Client: Which residue stands out at this site on the target, a bacterial XRE family transcriptional regulator?

Consultant: An arginine on a helix near the end of the chain, with acidic residues close by. All the structures and outcomes we discuss are computed predictions, and none has been measured in an assay.

Client: The binder is a nanobody, numbered sequentially along its chain.

The target sequence is MFGDYFKELRKSKDVTQKQIADAIGKSTMLISGIETGKNGPFTEADLESVSEVLSLSEVEKKQLFIEAAKAKGTLPIHLLDYVIKHDEVFCLLEILAQRKLEGTSLTEIVRYAKEIE

The starting design is DVQLVESGGGLVQPGGSLRLSCAYSGSFSKNYAIDWYRQAPGKERELVAGIAYDENSPADSTNYADSVKGRFTISRDSAKNTVYLQMNSLKPEDTAVYYCNAFFVSAVVAYEYWGQGTQVTVSS

Predicted complex (target, then binder):
């Protein structure tokens, strides 16, 4: 659940709901609703400001955007833009899904992709 | 951060045995691979043996280079955070620096860590 993930992340950085609310120009009630699951996750525009207030590392910020996108049933916008521009990526995803690759098989594919060139 | 420390290398006669250890510290993800590589002078680094953990599998997955099958055995002791490479029937061709490698994915980030290496010398 995005709300539980975000609450733990925020608390780990010693940042209050009010500090988040102030940074994105929203109410603390909205932030509380996001953390309890009453509201959907932040928009990516708001997530940029949230990431700054939380002083997130690059890795933490990537994770935050991924968790928000997953909760919406989609990908971060920059990944969607990449995927839709490349037929080869659709083909790859179809093959991976049909073969039901998971776990270490997927990790090996990631290693291969990282090592090309 | 993950740190890998190899040990157990040394000088051994042909036909002898050595046991290498790779002690690791830090947090791994739910799925990871720990591999042994080796590099002989003037040669490229090559995979020797690997062991992969997947939290959804009942047993570790292992693999070996053809040149070491039947002679080397990789194993994992999770209680000691250590991966072992048992090397039997050693040949002069096994002389190399042996490196431990860890690889895993978390979110969209791939992590790879190398140890400093341990020298194995098989003198004829």
């Amino acid at each position: 659940m995005f709300g539980d993930y975000f609450k733990e992340l925020r608390k780990s950085k010693d940042v209050t709901q009010k500090q988040i609310a102030d940074a994105i120009g929203k109410s603390t009630m909205l932030i509380s609703g996001i953390e309890t699951g009453k509201n959907g996750p932040f928009t990516e525009a708001d997530l940029e400001s949230v990431s700054e207030v939380l002083s997130l590392s690059e890795v933490e910020k990537k994770q935050l955007f991924i968790e928000a996108a997953k909760a919406k049933g989609t990908l971060p916008i920059h990944l969607l833009d990449y995927v839709i521009k490349h037929d080869e990526v659709f083909c790859l995803l179809e093959i991976l899904a049909q073969r039901k690759l998971e776990g270490t098989s997927l990790t090996e594919i990631v290693r291969y992709a990282k090592e090309i060139e | 951060d993950v740190q890998l420390v190899e040990s157990g290398g040394g000088l051994v006669q042909p036909g002898g045995s050595l046991r290498l250890s790779c002690a690791y510290s830090g947090s791994f993800s739910k799925n990871y691979a720990i591999d042994w590589y080796r590099q002989a002078p003037g040669k490229e680094r090559e995979l020797v043996a690997g062991i992969a953990y997947d939290e959804n599998s009942p047993a570790d997955s292992t693999n070996y280079a053809d040149s070491v099958k039947g002679r080397f055995t990789i194993s994992r002791d999770s209680a000691k955070n250590t991966v072992y490479l048992q090397m039997n029937s050693l040949k002069p061709e096994d002389t190399a620096v042996y490196y431990c490698n860890a690889f895993f994915v978390s979110a969209v980030v791939a992590y790879e860590y190398w140890g400093q290496g341990t020298q194995v010398t098989v003198s004829s």

How do they meet?

Consultant: That arginine, the target's R111, forms salt bridges with the binder's D35 and E112. The binder's CDR3 loop lies against the target's helices, while CDR1 and CDR2 reach the area around the target's loop residue G103.

Client: What does the first trial, F103S in CDR3, do?

Consultant: It is predicted to bind much worse. The binder's F103 rests against the target's T107, R111 and K114, and with serine there is no reliable binding pose. Arginine and lysine have long hydrocarbon stems that a ring can cover, and serine is probably too small to do that.

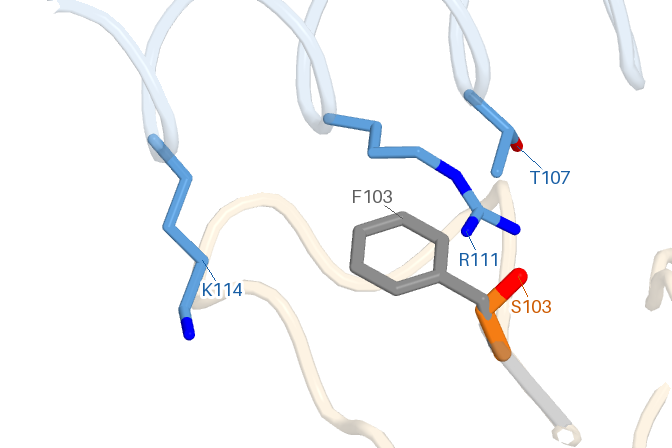
F103S, overlaid on the earlier pose near the target's T107, R111 and K114, with the old side chain gray, the new one orange and target residues blue. Each close-up shows one of several predicted models, with close polar atoms joined by dashes; the description keeps to bonds found in a majority of the models.

Client: What about V108Y, also in CDR3?

Consultant: This substitution is predicted to improve binding greatly, and it gives the best design so far. Valine touches only the target's I66. Tyrosine keeps that contact, extends to Q63, E67 and K70, and hydrogen bonds with E67 and K70. It seems to suit a patch where a hydrophobic residue has polar neighbors, since it offers both a ring and a hydroxyl.

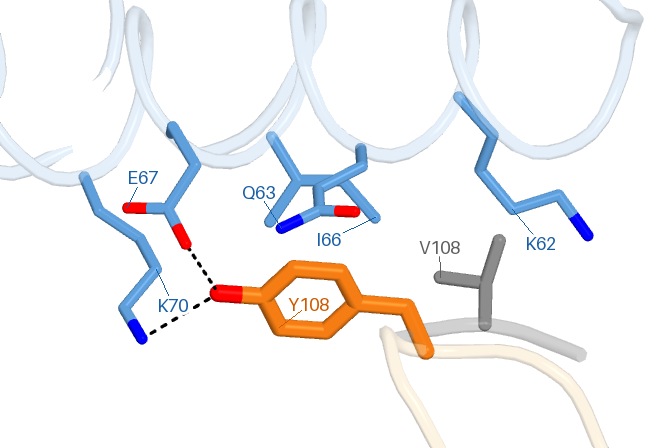
V108Y beside the target's Q63, I66, E67 and K70.

Client: With Y108 carried forward, how does F103P fare?

Consultant: It is expected to hurt a great deal. The binder's F103 now touches the target's V110 as well as T107, R111 and K114, but the proline variant has no dependable pose. Proline is nonpolar, yet it has little reach and restricts the backbone, and either could be the trouble.

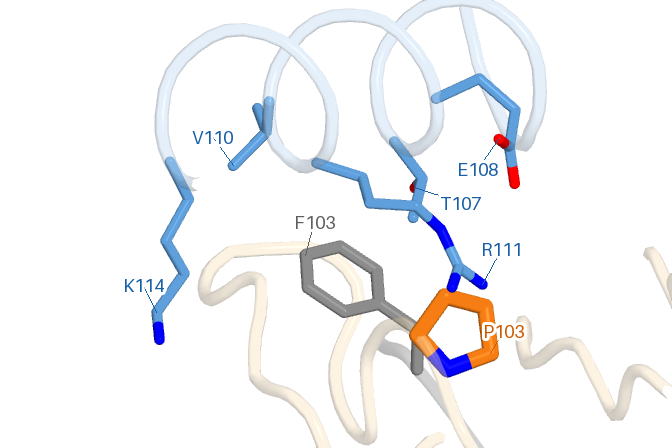
F103P, overlaid on the earlier pose near the target's T107, V110, R111 and K114.

Client: And N31Y, in CDR1?

Consultant: The variant is predicted to bind far worse. The binder's N31 sits against the target's G103, and with tyrosine the complex cannot be placed with confidence. A glycine lets its partner come close to the backbone, so there may be no room for a ring.

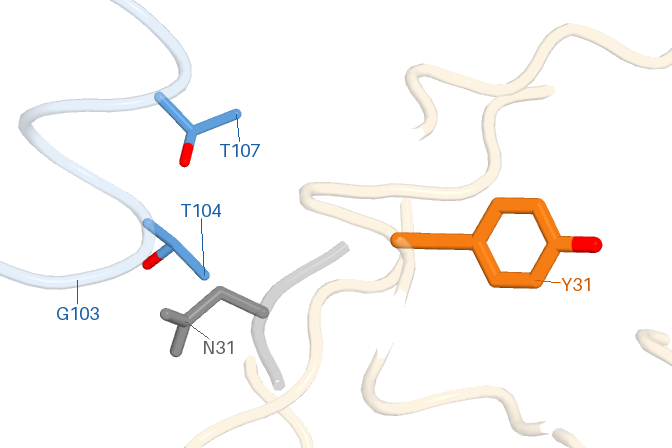
N31Y, overlaid on the earlier pose near the target's G103, T104 and T107.

Client: What happens with F103Q?

Consultant: It is predicted to impair binding severely. The ring's packing against the target's T107, V110, R111 and K114 gives way to an uncertain pose. Glutamine is longer than serine, but it is flexible and polar at the tip, so length alone apparently cannot replace a broad nonpolar face.

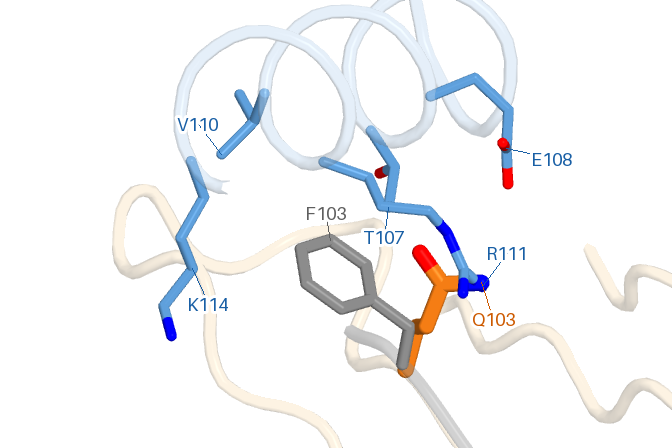
F103Q, overlaid on the earlier pose near the target's T107, V110, R111 and K114.

Client: How about N56Y, in CDR2?

Consultant: Binding is predicted to stay about the same, so N56 remains. The asparagine has no consistent contact, whereas tyrosine touches the target's E102 and G103. The binder's D54 also picks up contact with G103 and a hydrogen bond to the target's T104. The contacts don't explain why these additions bring no gain.

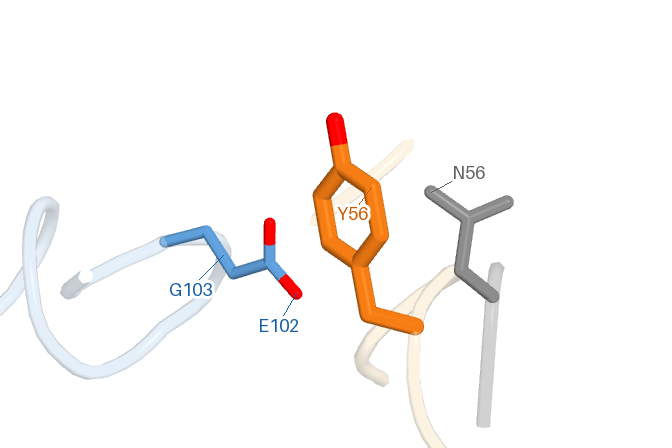
N56Y beside the target's E102 and G103.

Client: What is the outcome for F103D?

Consultant: It is predicted to bind much worse. In principle aspartate could pair with the target's R111 or K114, but no convincing pose emerges, and the ring's contacts with them and with T107 and V110 are given up. Together with serine, proline and glutamine, this suggests that the position needs a large hydrophobic surface, even among positive charges.

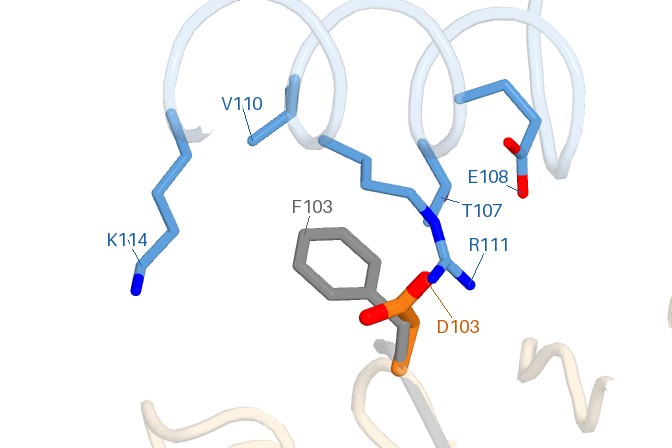
F103D, overlaid on the earlier pose near the target's T107, V110, R111 and K114.

Client: What does A52R do in CDR2?

Consultant: It is expected to help, and the variant becomes the best design so far. Alanine touches only the target's T104. Arginine keeps that contact and reaches the target's E108, lying against it and forming a salt bridge. It also comes near the like charge of the target's R111, but the new pairing appears to outweigh any repulsion.

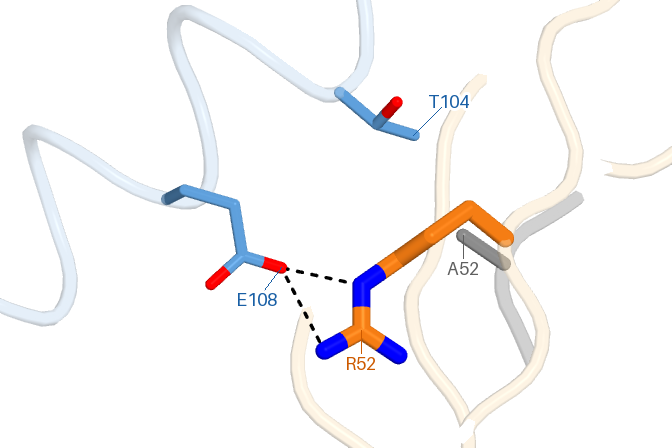
A52R beside the target's T104 and E108.

Client: The design now carries V108Y+A52R. What about Y108D?

Consultant: That is predicted to impair binding heavily. Aspartate touches the target's K62 and I66, but loses the tyrosine's packing on Q63, E67 and K70 and its hydrogen bonds to E67 and K70. It is probably too short to span the patch, and its charge is a poor match for I66 and the nearby E67.

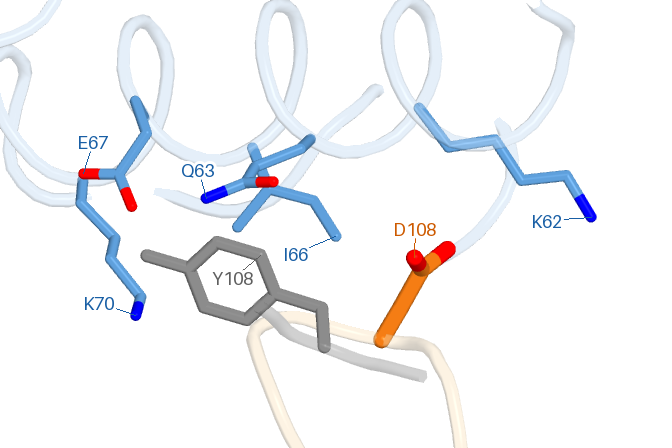
Y108D beside the target's K62, Q63, I66, E67 and K70.

Client: And D54Y, in CDR2?

Consultant: It is predicted to bind worse. The binder's D54 touches the target's G103 and hydrogen bonds to the backbone of T104. Tyrosine lies against E102 and G103 but lacks that bond. A short carboxylate is a good partner for a backbone amide, and the added ring contact seemingly fails to make up for its loss.

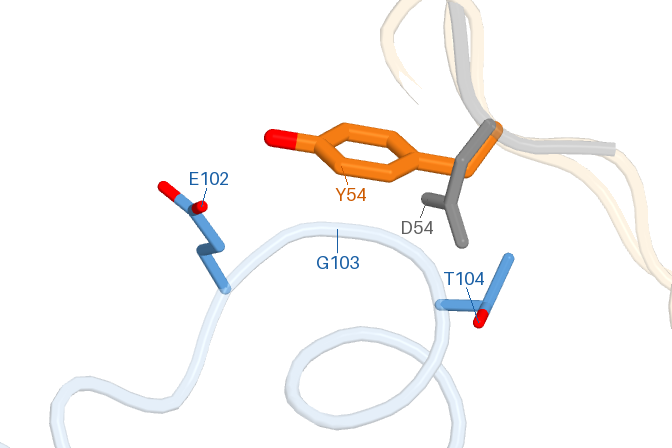
D54Y beside the target's E102, G103 and T104.

Client: How does A33L fare in CDR1?

Consultant: This one is predicted to improve binding, and it is kept in the best design so far. Alanine only grazes the target's E108, while leucine settles against T104, T107 and E108. It likely fills a gap, with the threonine methyl groups and the glutamate stem supplying nonpolar surface.

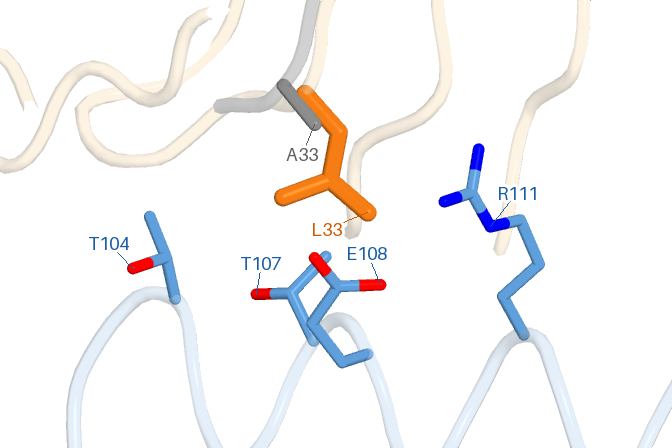
A33L beside the target's T104, T107, E108 and R111.

Client: Starting from V108Y+A52R+A33L, what does Y108R do?

Consultant: It is expected to hurt badly. Tyrosine fits against the target's Q63, I66, E67 and K70, whereas arginine leaves the pose unresolved. It could in principle pair with E67, but the target's K62 and K70 may repel it. Both charged replacements fare poorly and valine trails tyrosine, which points to a preference for a neutral ring with a polar tip.

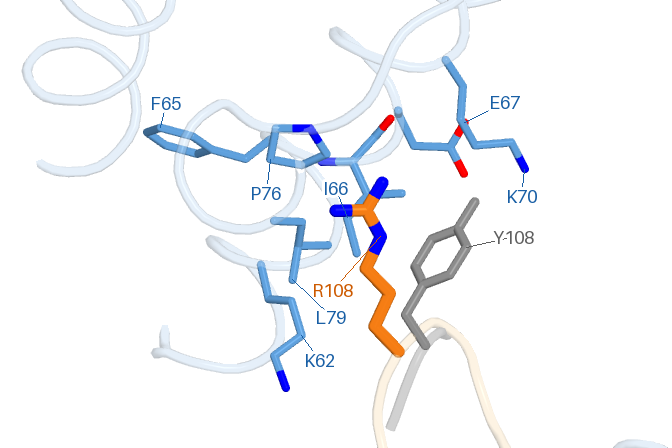
Y108R, overlaid on the earlier pose near the target's K62, I66, E67 and K70.

Client: What about L33R?

Consultant: The variant is predicted to bind far worse. Arginine forms a salt bridge with the target's E108, but gives up leucine's packing on T104, T107 and E108 and sits near the positive R111. Elsewhere, the binder's F103 loses the target's V110, its R52 is no longer close to R111, and its D54 gains packing and a hydrogen bond with T104. Since the binder's R52 already pairs with E108, another positive charge probably offers less than the nonpolar fit it displaces.

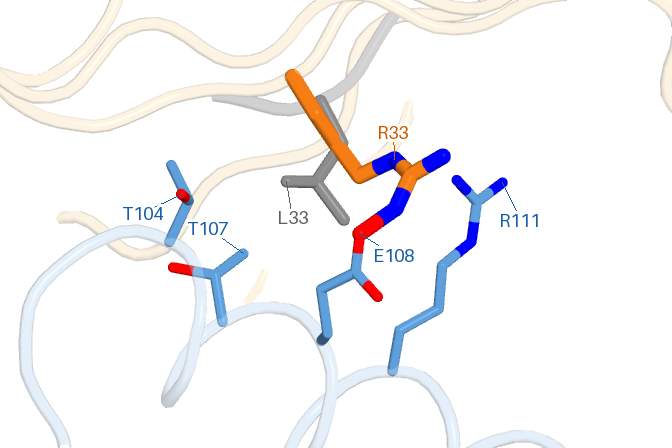
L33R beside the target's T104, T107, E108 and R111.

Client: What comes of A110T, in CDR3?

Consultant: It is expected to make little difference, so alanine stays. Alanine rests against the target's K114, and threonine hydrogen bonds to it instead. Meanwhile the binder's F103 loses contact with the target's V110 and K114, so the gain and the loss may cancel.

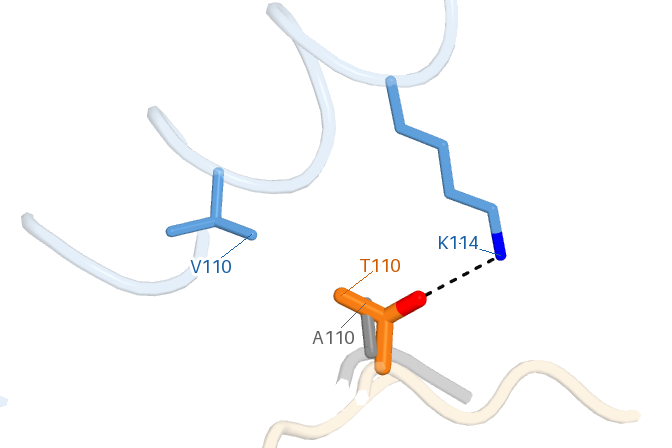
A110T beside the target's V110 and K114.

Client: And S29G, in CDR1?

Consultant: Predicted binding is essentially unchanged, and serine is retained. Neither residue makes a lasting contact with the target, which fits a position outside the interface.

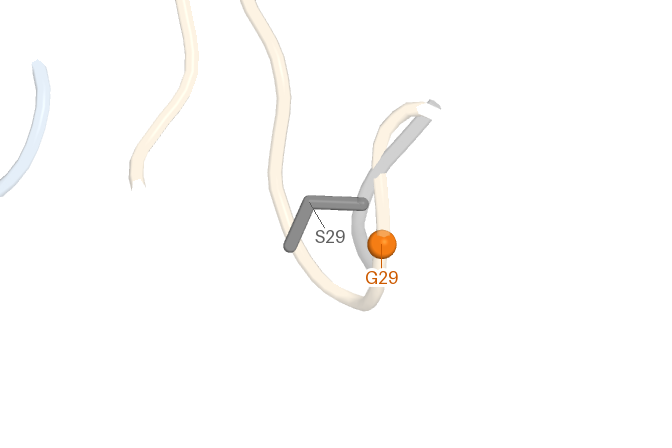
S29G, with no target residue near enough to be drawn.

Client: Which design is best overall?

Consultant: The one with A33L+A52R+V108Y. It is predicted to bind far better than the starting design, and its modelled interface is confident.

Its sequence is DVQLVESGGGLVQPGGSLRLSCAYSGSFSKNYLIDWYRQAPGKERELVAGIRYDENSPADSTNYADSVKGRFTISRDSAKNTVYLQMNSLKPEDTAVYYCNAFFVSAYVAYEYWGQGTQVTVSS

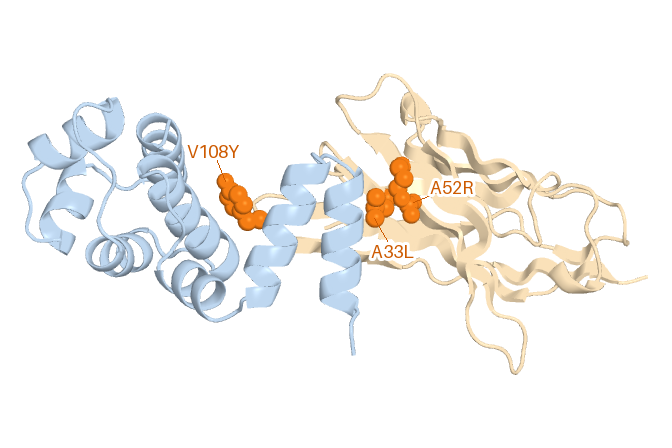
The whole final complex, with the target pale blue, the binder pale orange and the side chains that differ from the start as orange spheres.

Client: So what does this target want from a binder?

Consultant: The predictions favor two aromatic anchors in CDR3. One is phenylalanine at binder position 103, covering the target's T107, V110, R111 and K114. The other is tyrosine at binder position 108, lying on the target's Q63 and I66 and hydrogen bonding to E67 and K70. They also favor a nonpolar side chain such as leucine at binder position 33, against the target's T104, T107 and E108, and arginine at 52 to pair with that glutamate. The binder's D35 keeps its salt bridge to the target's R111, though no trial tests its importance.

Near the target's G103, the predictions prefer the binder's compact N31 and D54 to tyrosine, although D54 has no steady contact in the final model. The substitutions at binder positions 29, 56 and 110 make little predicted difference. What to avoid, going by the predictions, is a small or polar residue at binder position 103, a charge at 108, and an arginine at 33 that trades close packing for a salt bridge.